Substitutions in a minibinder against a bacterial YHS domain-containing protein

The target was a YHS domain-containing protein from Bacteria, possibly a single domain of it.

Target sequence: MKTPVCPTCGCSLVRLGITKEIAVIRKYQGKEYSFCCDGCAVMFEENPEALLEETSSLIVCPSCLAEKPISQTVAIDYQGEKLHFCRCPHCMTVFQEDSEYYIKRLSGEIEFSGIFSEGRGCCT

Starting minibinder: NNHHNQRVINRIAAIYFEIREALPVDKERAKRLARELLRFVREQRPPIRRMAMRFVRFAARAFREHGFDEEAEEILRELREAAAQ

Predicted structure:
């Protein structure tokens, strides 16, 4: 289960409230990349390899939507896929209480205007 | 909501491109624009704040590429202060 992370700014589009309909899409070397804005896409096109080096290992916690290096996450198996969380026990706990909601939010299947969370792991 | 966040995100990126345009001809304008970018770090909540912080680092790099190493270091110092809560 994945959500796009802007390769330039390093922010998940779901956390910013940027939907597929308004995200900026570019292809690079046969792969699609999603950006939060035109400016980020322009910067990516100027130096794509350096920006990918910095952001390609980021993964998004389903509960708090924080972007973390995969080495700073804990993983569980969820319906045959690995699902990565930040190391805060609260994030795993709230996920387990309503996993379907958090998965749908992460995938962009639920209308969501972005997160300005307090106490949901964004404080880490 | 979505449109507000995207408008703020677009503004942050636009300021960065204005800094790049100013650097070769008006260093003082570039410095004023960098301070405006730092204001976003102080004022915005975490998702947009993280973007603002990254664009401040891009701006500092742009200053350095134009030979303004002292200004680049001051920008990074101010970023660390703003990020320290």
């Amino acid at each position: 289960m994945k959500t796009p992370v802007c390769p330039t700014c390093g922010c998940s589009l779901v956390r910013l409230g940027i939907t597929k309909e308004i995200a900026v899409i570019r292809k690079y070397q046969g792969k699609e990349y999603s950006f939060c804005c035109d400016g980020c896409a322009v910067m990516f096109e100027e130096n794509p390899e350096a920006l990918l080096e910095e952001t390609s290992s980021l993964i998004v916690c389903p509960s708090c939507l924080a972007e973390k290096p995969i080495s700073q996450t804990v993983a569980i198996d969820y319906q045959g896929e690995k699902l990565h969380f930040c190391r805060c026990p609260h994030c795993m706990t709230v996920f387990q209480e309503d996993s379907e909601y958090y998965i749908k939010r992460l995938s962009g299947e639920i209308e969501f205007s972005g997160i300005f969370s307090e106490g949901r792991g964004c404080c880490t | 909501n979505n449109h507000h966040n995207q408008r703020v995100i677009n503004r942050i990126a636009a300021i960065y491109f204005e800094i790049r345009e100013a650097l070769p001809v008006d260093k003082e304008r570039a410095k004023r624009l960098a301070r405006e970018l730092l204001r976003f770090v102080r004022e915005q909540r975490p998702p947009i704040r993280r973007m603002a912080m990254r664009f401040v680092r891009f701006a500092a790099r742009a200053f350095r590429e134009h030979g303004f190493d002292e200004e680049a270091e001051e920008i990074l110092r101010e970023l660390r202060e703003a990020a320290a809560q």

All structures and binding changes described here were predicted by computation, and none was observed in an experiment.

Round 1. Substituting N to H at binder position 2 was predicted to make binding much weaker. At the start of helix 1, N2 had rested against target G17 and hydrogen-bonded to its backbone. The variant could not be placed reliably on the target, perhaps because a ring is too bulky so close to the backbone.

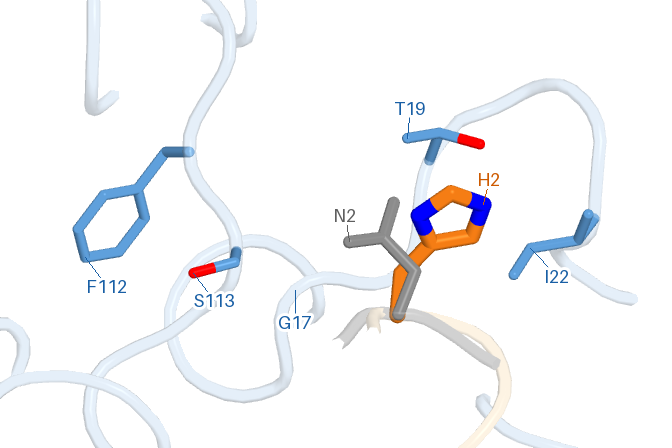
N to H at position 2 near target G17, T19 and I22, with the old side chain gray, the new one orange and target residues blue. Only one of the repeated predictions is pictured each time, with dashes for its possible hydrogen bonds; the text counts only contacts that most of the models share.

Round 2. With R to A at position 54, in helix 3, predicted affinity decreased sharply. The arginine had formed a salt bridge with target E54, hydrogen-bonded to the backbone of target T8 and lain against target C9. Alanine has neither the reach nor the charge for this, which probably explains why no dependable complex emerged.

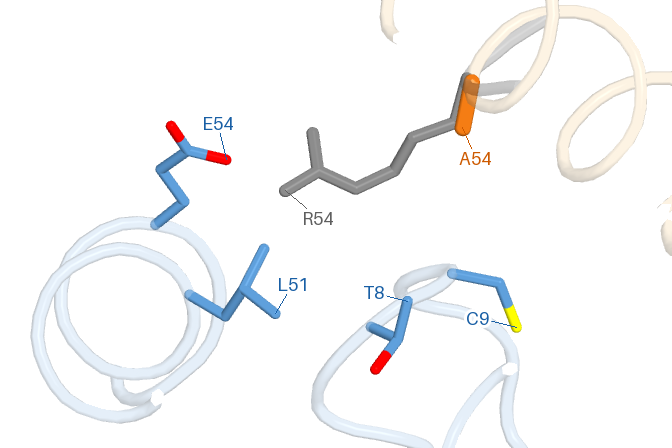
R to A at position 54, laid onto the parent's pose, with target T8, C9, L51 and E54.

Round 3. Changing F to W at position 17, in helix 1, was predicted to be very damaging. F17 had covered a nonpolar helical patch formed by target G39, V42 and M43. The variant's binding mode was uncertain, but tryptophan's larger ring system may not fit there.

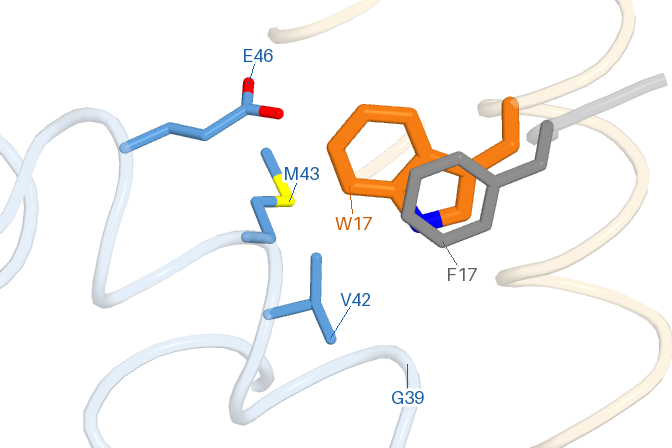
F to W at position 17, with target G39, V42, M43 and E46.

Round 4. The variant with I to V at position 9, in helix 1, was predicted to bind more tightly and became the parent. Isoleucine had touched target L16, C36 and C37. Valine kept the cysteines but lost L16, and binder Q6 lost its packing against target I18. These losses do not explain the gain, although a shorter side chain might let the helix settle more comfortably.

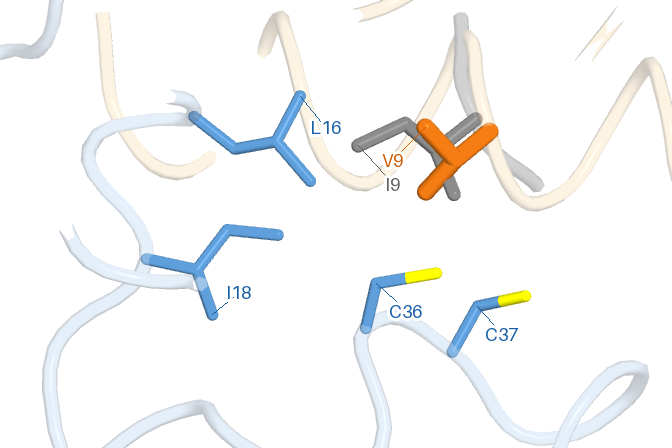
I to V at position 9, with target L16, I18, C36 and C37.

Round 5. N to T at position 2 was predicted to be tolerated, with essentially no change, and the parent was retained. In this parent, N2 hydrogen-bonded to target G17 and lay against both G17 and target I22, whereas threonine only grazed I22. The hydrogen bond thus seemed dispensable, pointing to size or shape as the trouble with histidine.

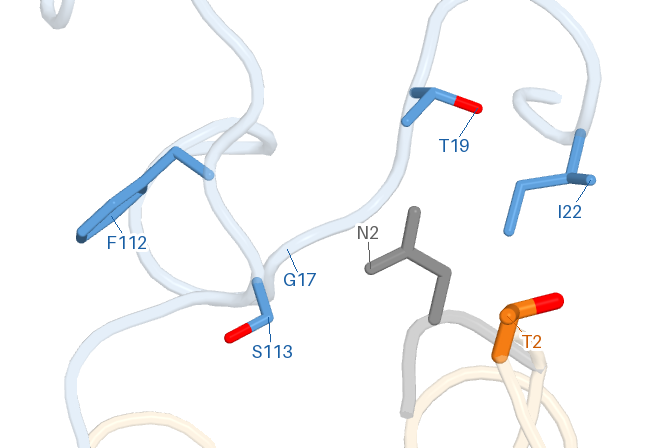
N to T at position 2, with target G17, T19 and I22.

Round 6. Predicted affinity fell steeply with F to A at position 58, in helix 3. The ring had spanned target T8, M43 and L51, but alanine reached only M43. Binder F17 also lost target M43, and binder R50 lost its packing on target C11 and E67. A new contact between binder I48 and target L16 apparently could not compensate.

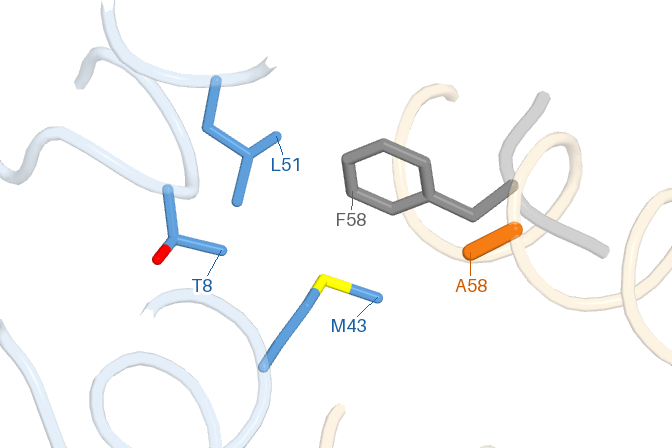
F to A at position 58, with target T8, M43 and L51.

Round 7. After N to I at position 1, the design was predicted to bind worse. The terminal asparagine had only brushed target S113, and isoleucine found no lasting partner. Binder R50 exchanged packing on target E67 for a hydrogen bond to its backbone. These small shifts offer no clear explanation.

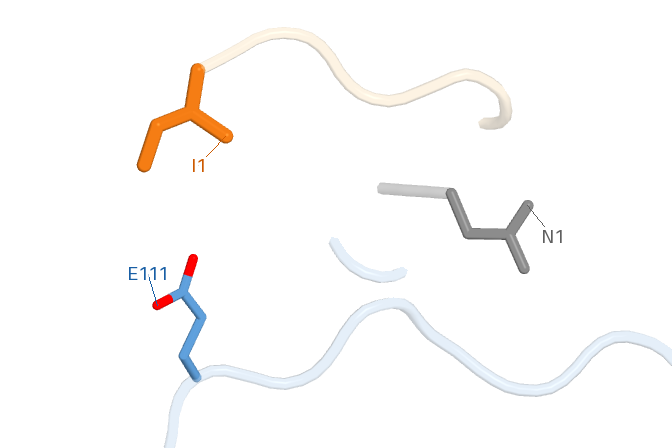
N to I at position 1, with the parent laid onto the new pose and target E111 shown.

Round 8. A to E at position 13, in helix 1, was predicted to weaken binding greatly. The alanine had sat against target G39, a close approach that small residues allow. Glutamate probably brought too much bulk, along with a negative charge near target D38, and the variant had no convincing placement.

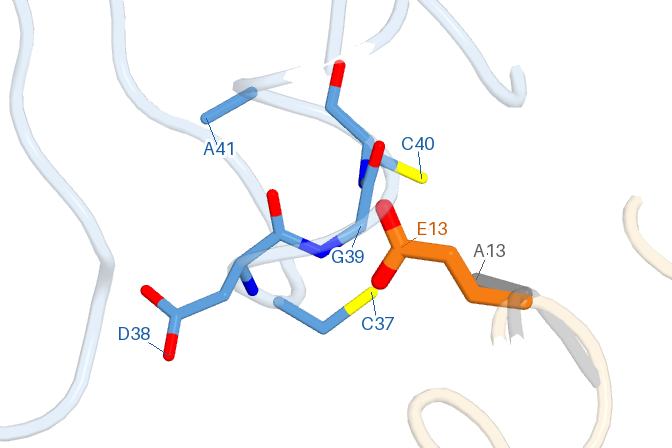
A to E at position 13, laid onto the parent's pose, with target C37, D38, G39 and C40.

Round 9. The design carrying F to M at position 58 was predicted to bind far more weakly. No trustworthy arrangement replaced the ring's contacts with target T8, M43 and L51. Methionine is large and nonpolar but flexible, suggesting that this site favors a broad, rigid face.

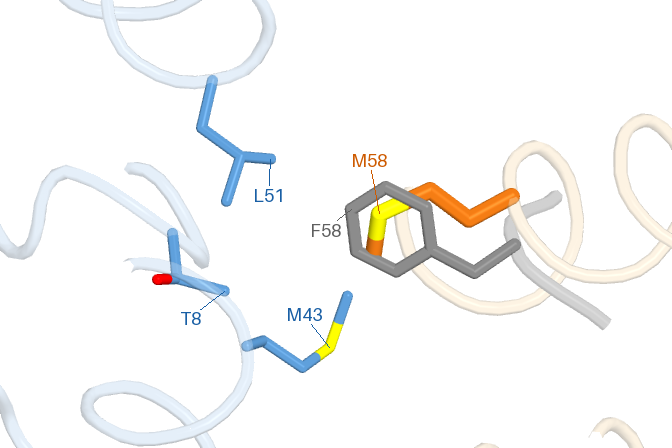
F to M at position 58, with target T8, M43 and L51.

Round 10. Substituting Q to R at position 6, in helix 1, caused a large decrease in predicted affinity. Glutamine had hydrogen-bonded to the backbones of target I22 and C36, and arginine kept only the bond to I22. Binder N2 also lost its packing on target G17, as did binder R50 on target E67. Glutamine's amide, which both donates and accepts hydrogen bonds, may bridge this gap better than the longer, donor-only arginine side chain.

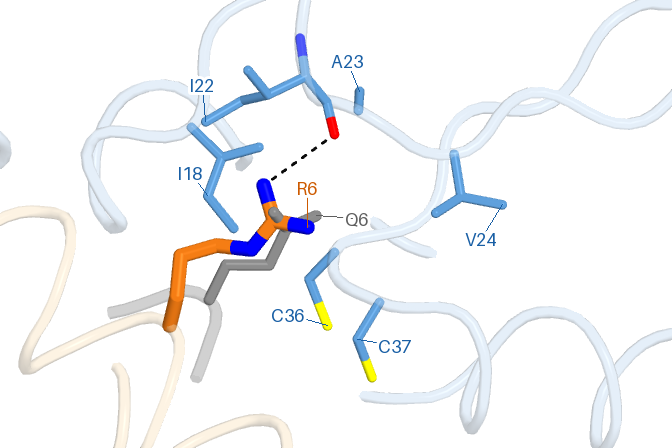
Q to R at position 6, with target I18, I22, C36 and C37.

Round 11. H to I at position 3, in helix 1, left predicted affinity about the same and was not carried forward. Histidine had made only glancing contact with target I22, and isoleucine made none consistently. The position probably contributed little to the interface.

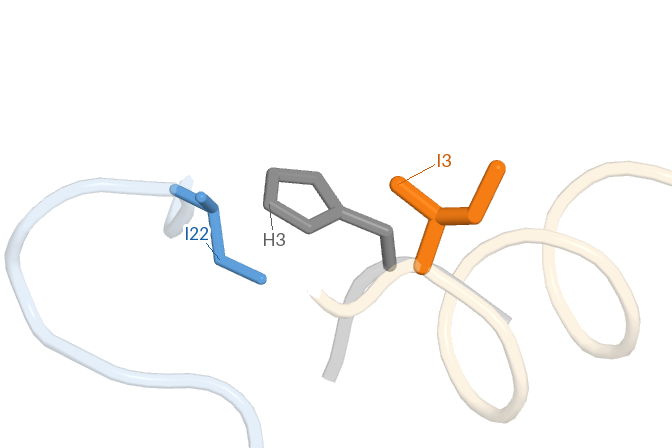
H to I at position 3, with target I22.

Round 12. With N to H at position 10, in helix 1, the design was predicted to bind more weakly. Asparagine had skimmed target C37, D38 and G39, while histidine pressed against C37. However, binder Q6 lost its hydrogen bonds to the backbones of target I22 and C36. As in round 10, disturbing that bridge may have been costly, here outweighing the added packing.

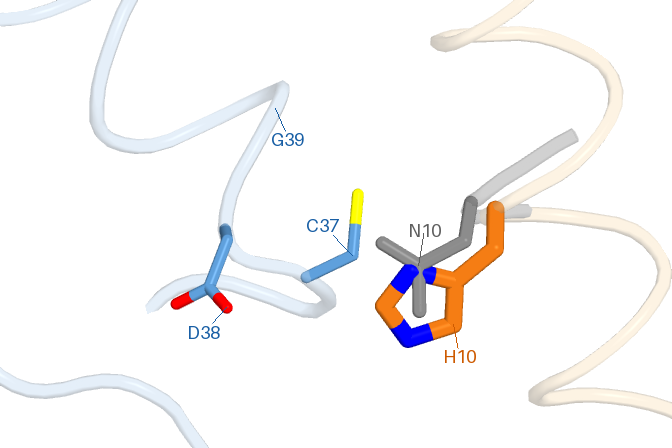
N to H at position 10, with target C37, D38 and G39.

Round 13. F to V at position 58 was predicted to be severely damaging. The complex could not be modelled with confidence, and a short, branched side chain presumably could not span target T8, M43 and L51. Together with alanine and methionine, this suggested that nonpolar character alone was insufficient.

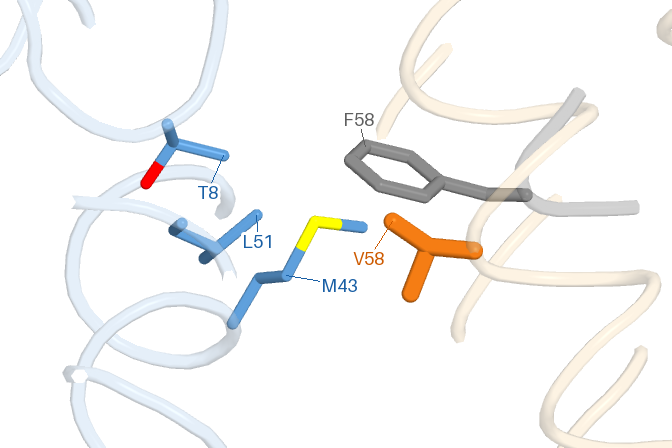
F to V at position 58, with target T8, M43 and L51.

Round 14. Replacing R with M at position 20, in helix 1, was predicted to make binding much worse. R20 had formed a salt bridge with target E46. Methionine keeps much of the length but none of the charge, and the variant's position on the target was unresolved. The charge pair was probably important.

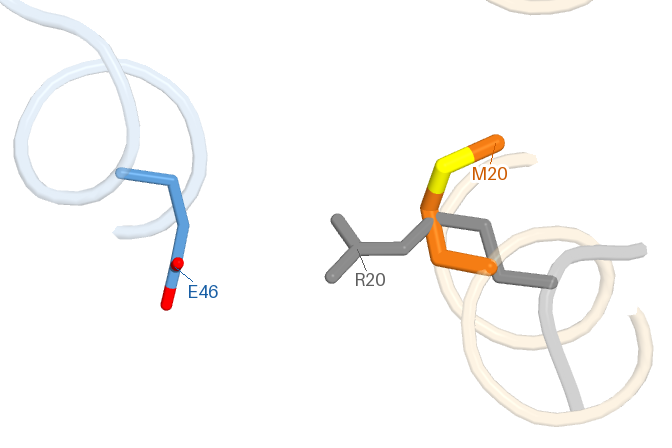
R to M at position 20, with target E46.

Round 15. Predicted affinity decreased with N to Y at position 1. A faint contact with target S113 gave way to an equally faint one with target E111, and binder R50 lost its packing on target C11 and E67. As with isoleucine, a larger, less polar residue found little to hold, though the contacts left the cause unclear.

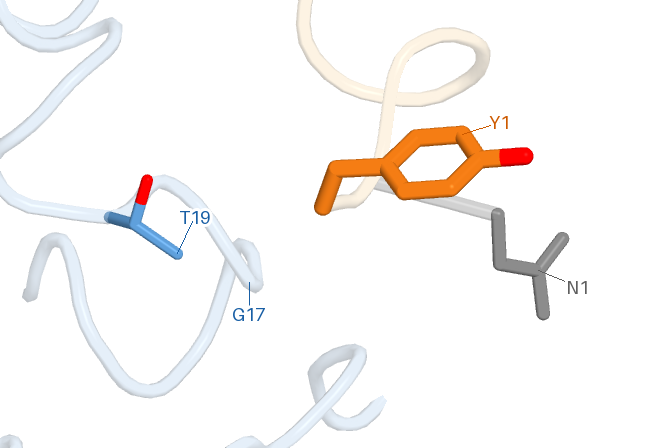
N to Y at position 1, with the parent laid onto the new pose and target G17 and T19 shown.

Round 16. The variant with M to H at position 51, in helix 3, was predicted to bind much more tightly and became the parent. Methionine had touched target C9 and C36, while histidine touched only C9. Binder R50 traded its backbone hydrogen bond to target G10 for packing there and gained a bond to the backbone of target E67. Binder Q6 regained target I18, but binder N5 lost target F116 and binder F55 lost target T8. A compact, polar ring may suit this cysteine-rich loop, although such mixed changes do not establish why.

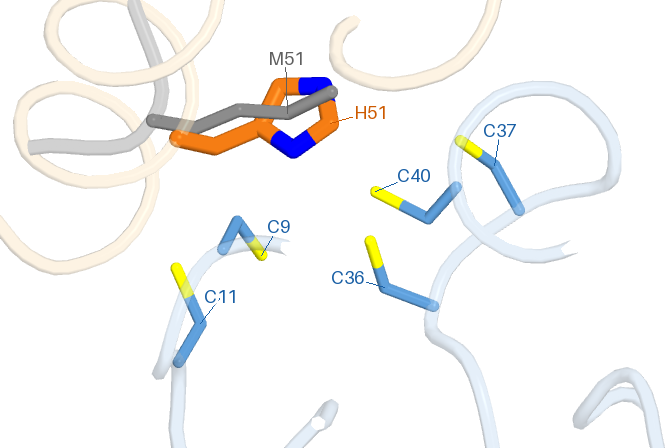
M to H at position 51, with target C9, C11, C36, C37 and C40.

The best design combined I to V at position 9 with M to H at position 51. It had a confidently modelled interface and was predicted to bind far better than the starting design.

Final minibinder: NNHHNQRVVNRIAAIYFEIREALPVDKERAKRLARELLRFVREQRPPIRRHAMRFVRFAARAFREHGFDEEAEEILRELREAAAQ

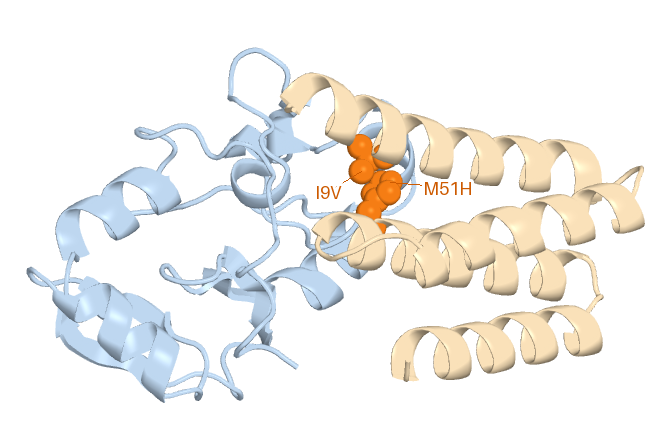
The whole final complex, with the target pale blue, the binder pale orange and the substituted side chains V9 and H51 as orange spheres.

For this target, the predictions favored an interface carried by binder helices 1 and 3, with phenylalanines at positions 17 and 58 covering the nonpolar surface around target M43. They favored arginines at positions 20 and 54, paired with target E46 and E54, and glutamine at position 6 to bridge the backbones of target I22 and C36. Compact residues suited the cysteine-rich region: valine at position 9, alanine at 13 and histidine at 51. Binder N5, Y16, P47, R50, F55 and R57 also made contacts in the final model, but were never varied.

The predictions argued against removing either tested arginine, replacing F58 with a nonaromatic residue, or adding bulk at positions 2, 6, 10, 13 and 17. Larger, less polar residues at position 1 were also disfavored, whereas threonine at 2 and isoleucine at 3 were tolerated. Extra contacts were a poor guide on their own, since both retained substitutions touched less of the target than the residues they replaced.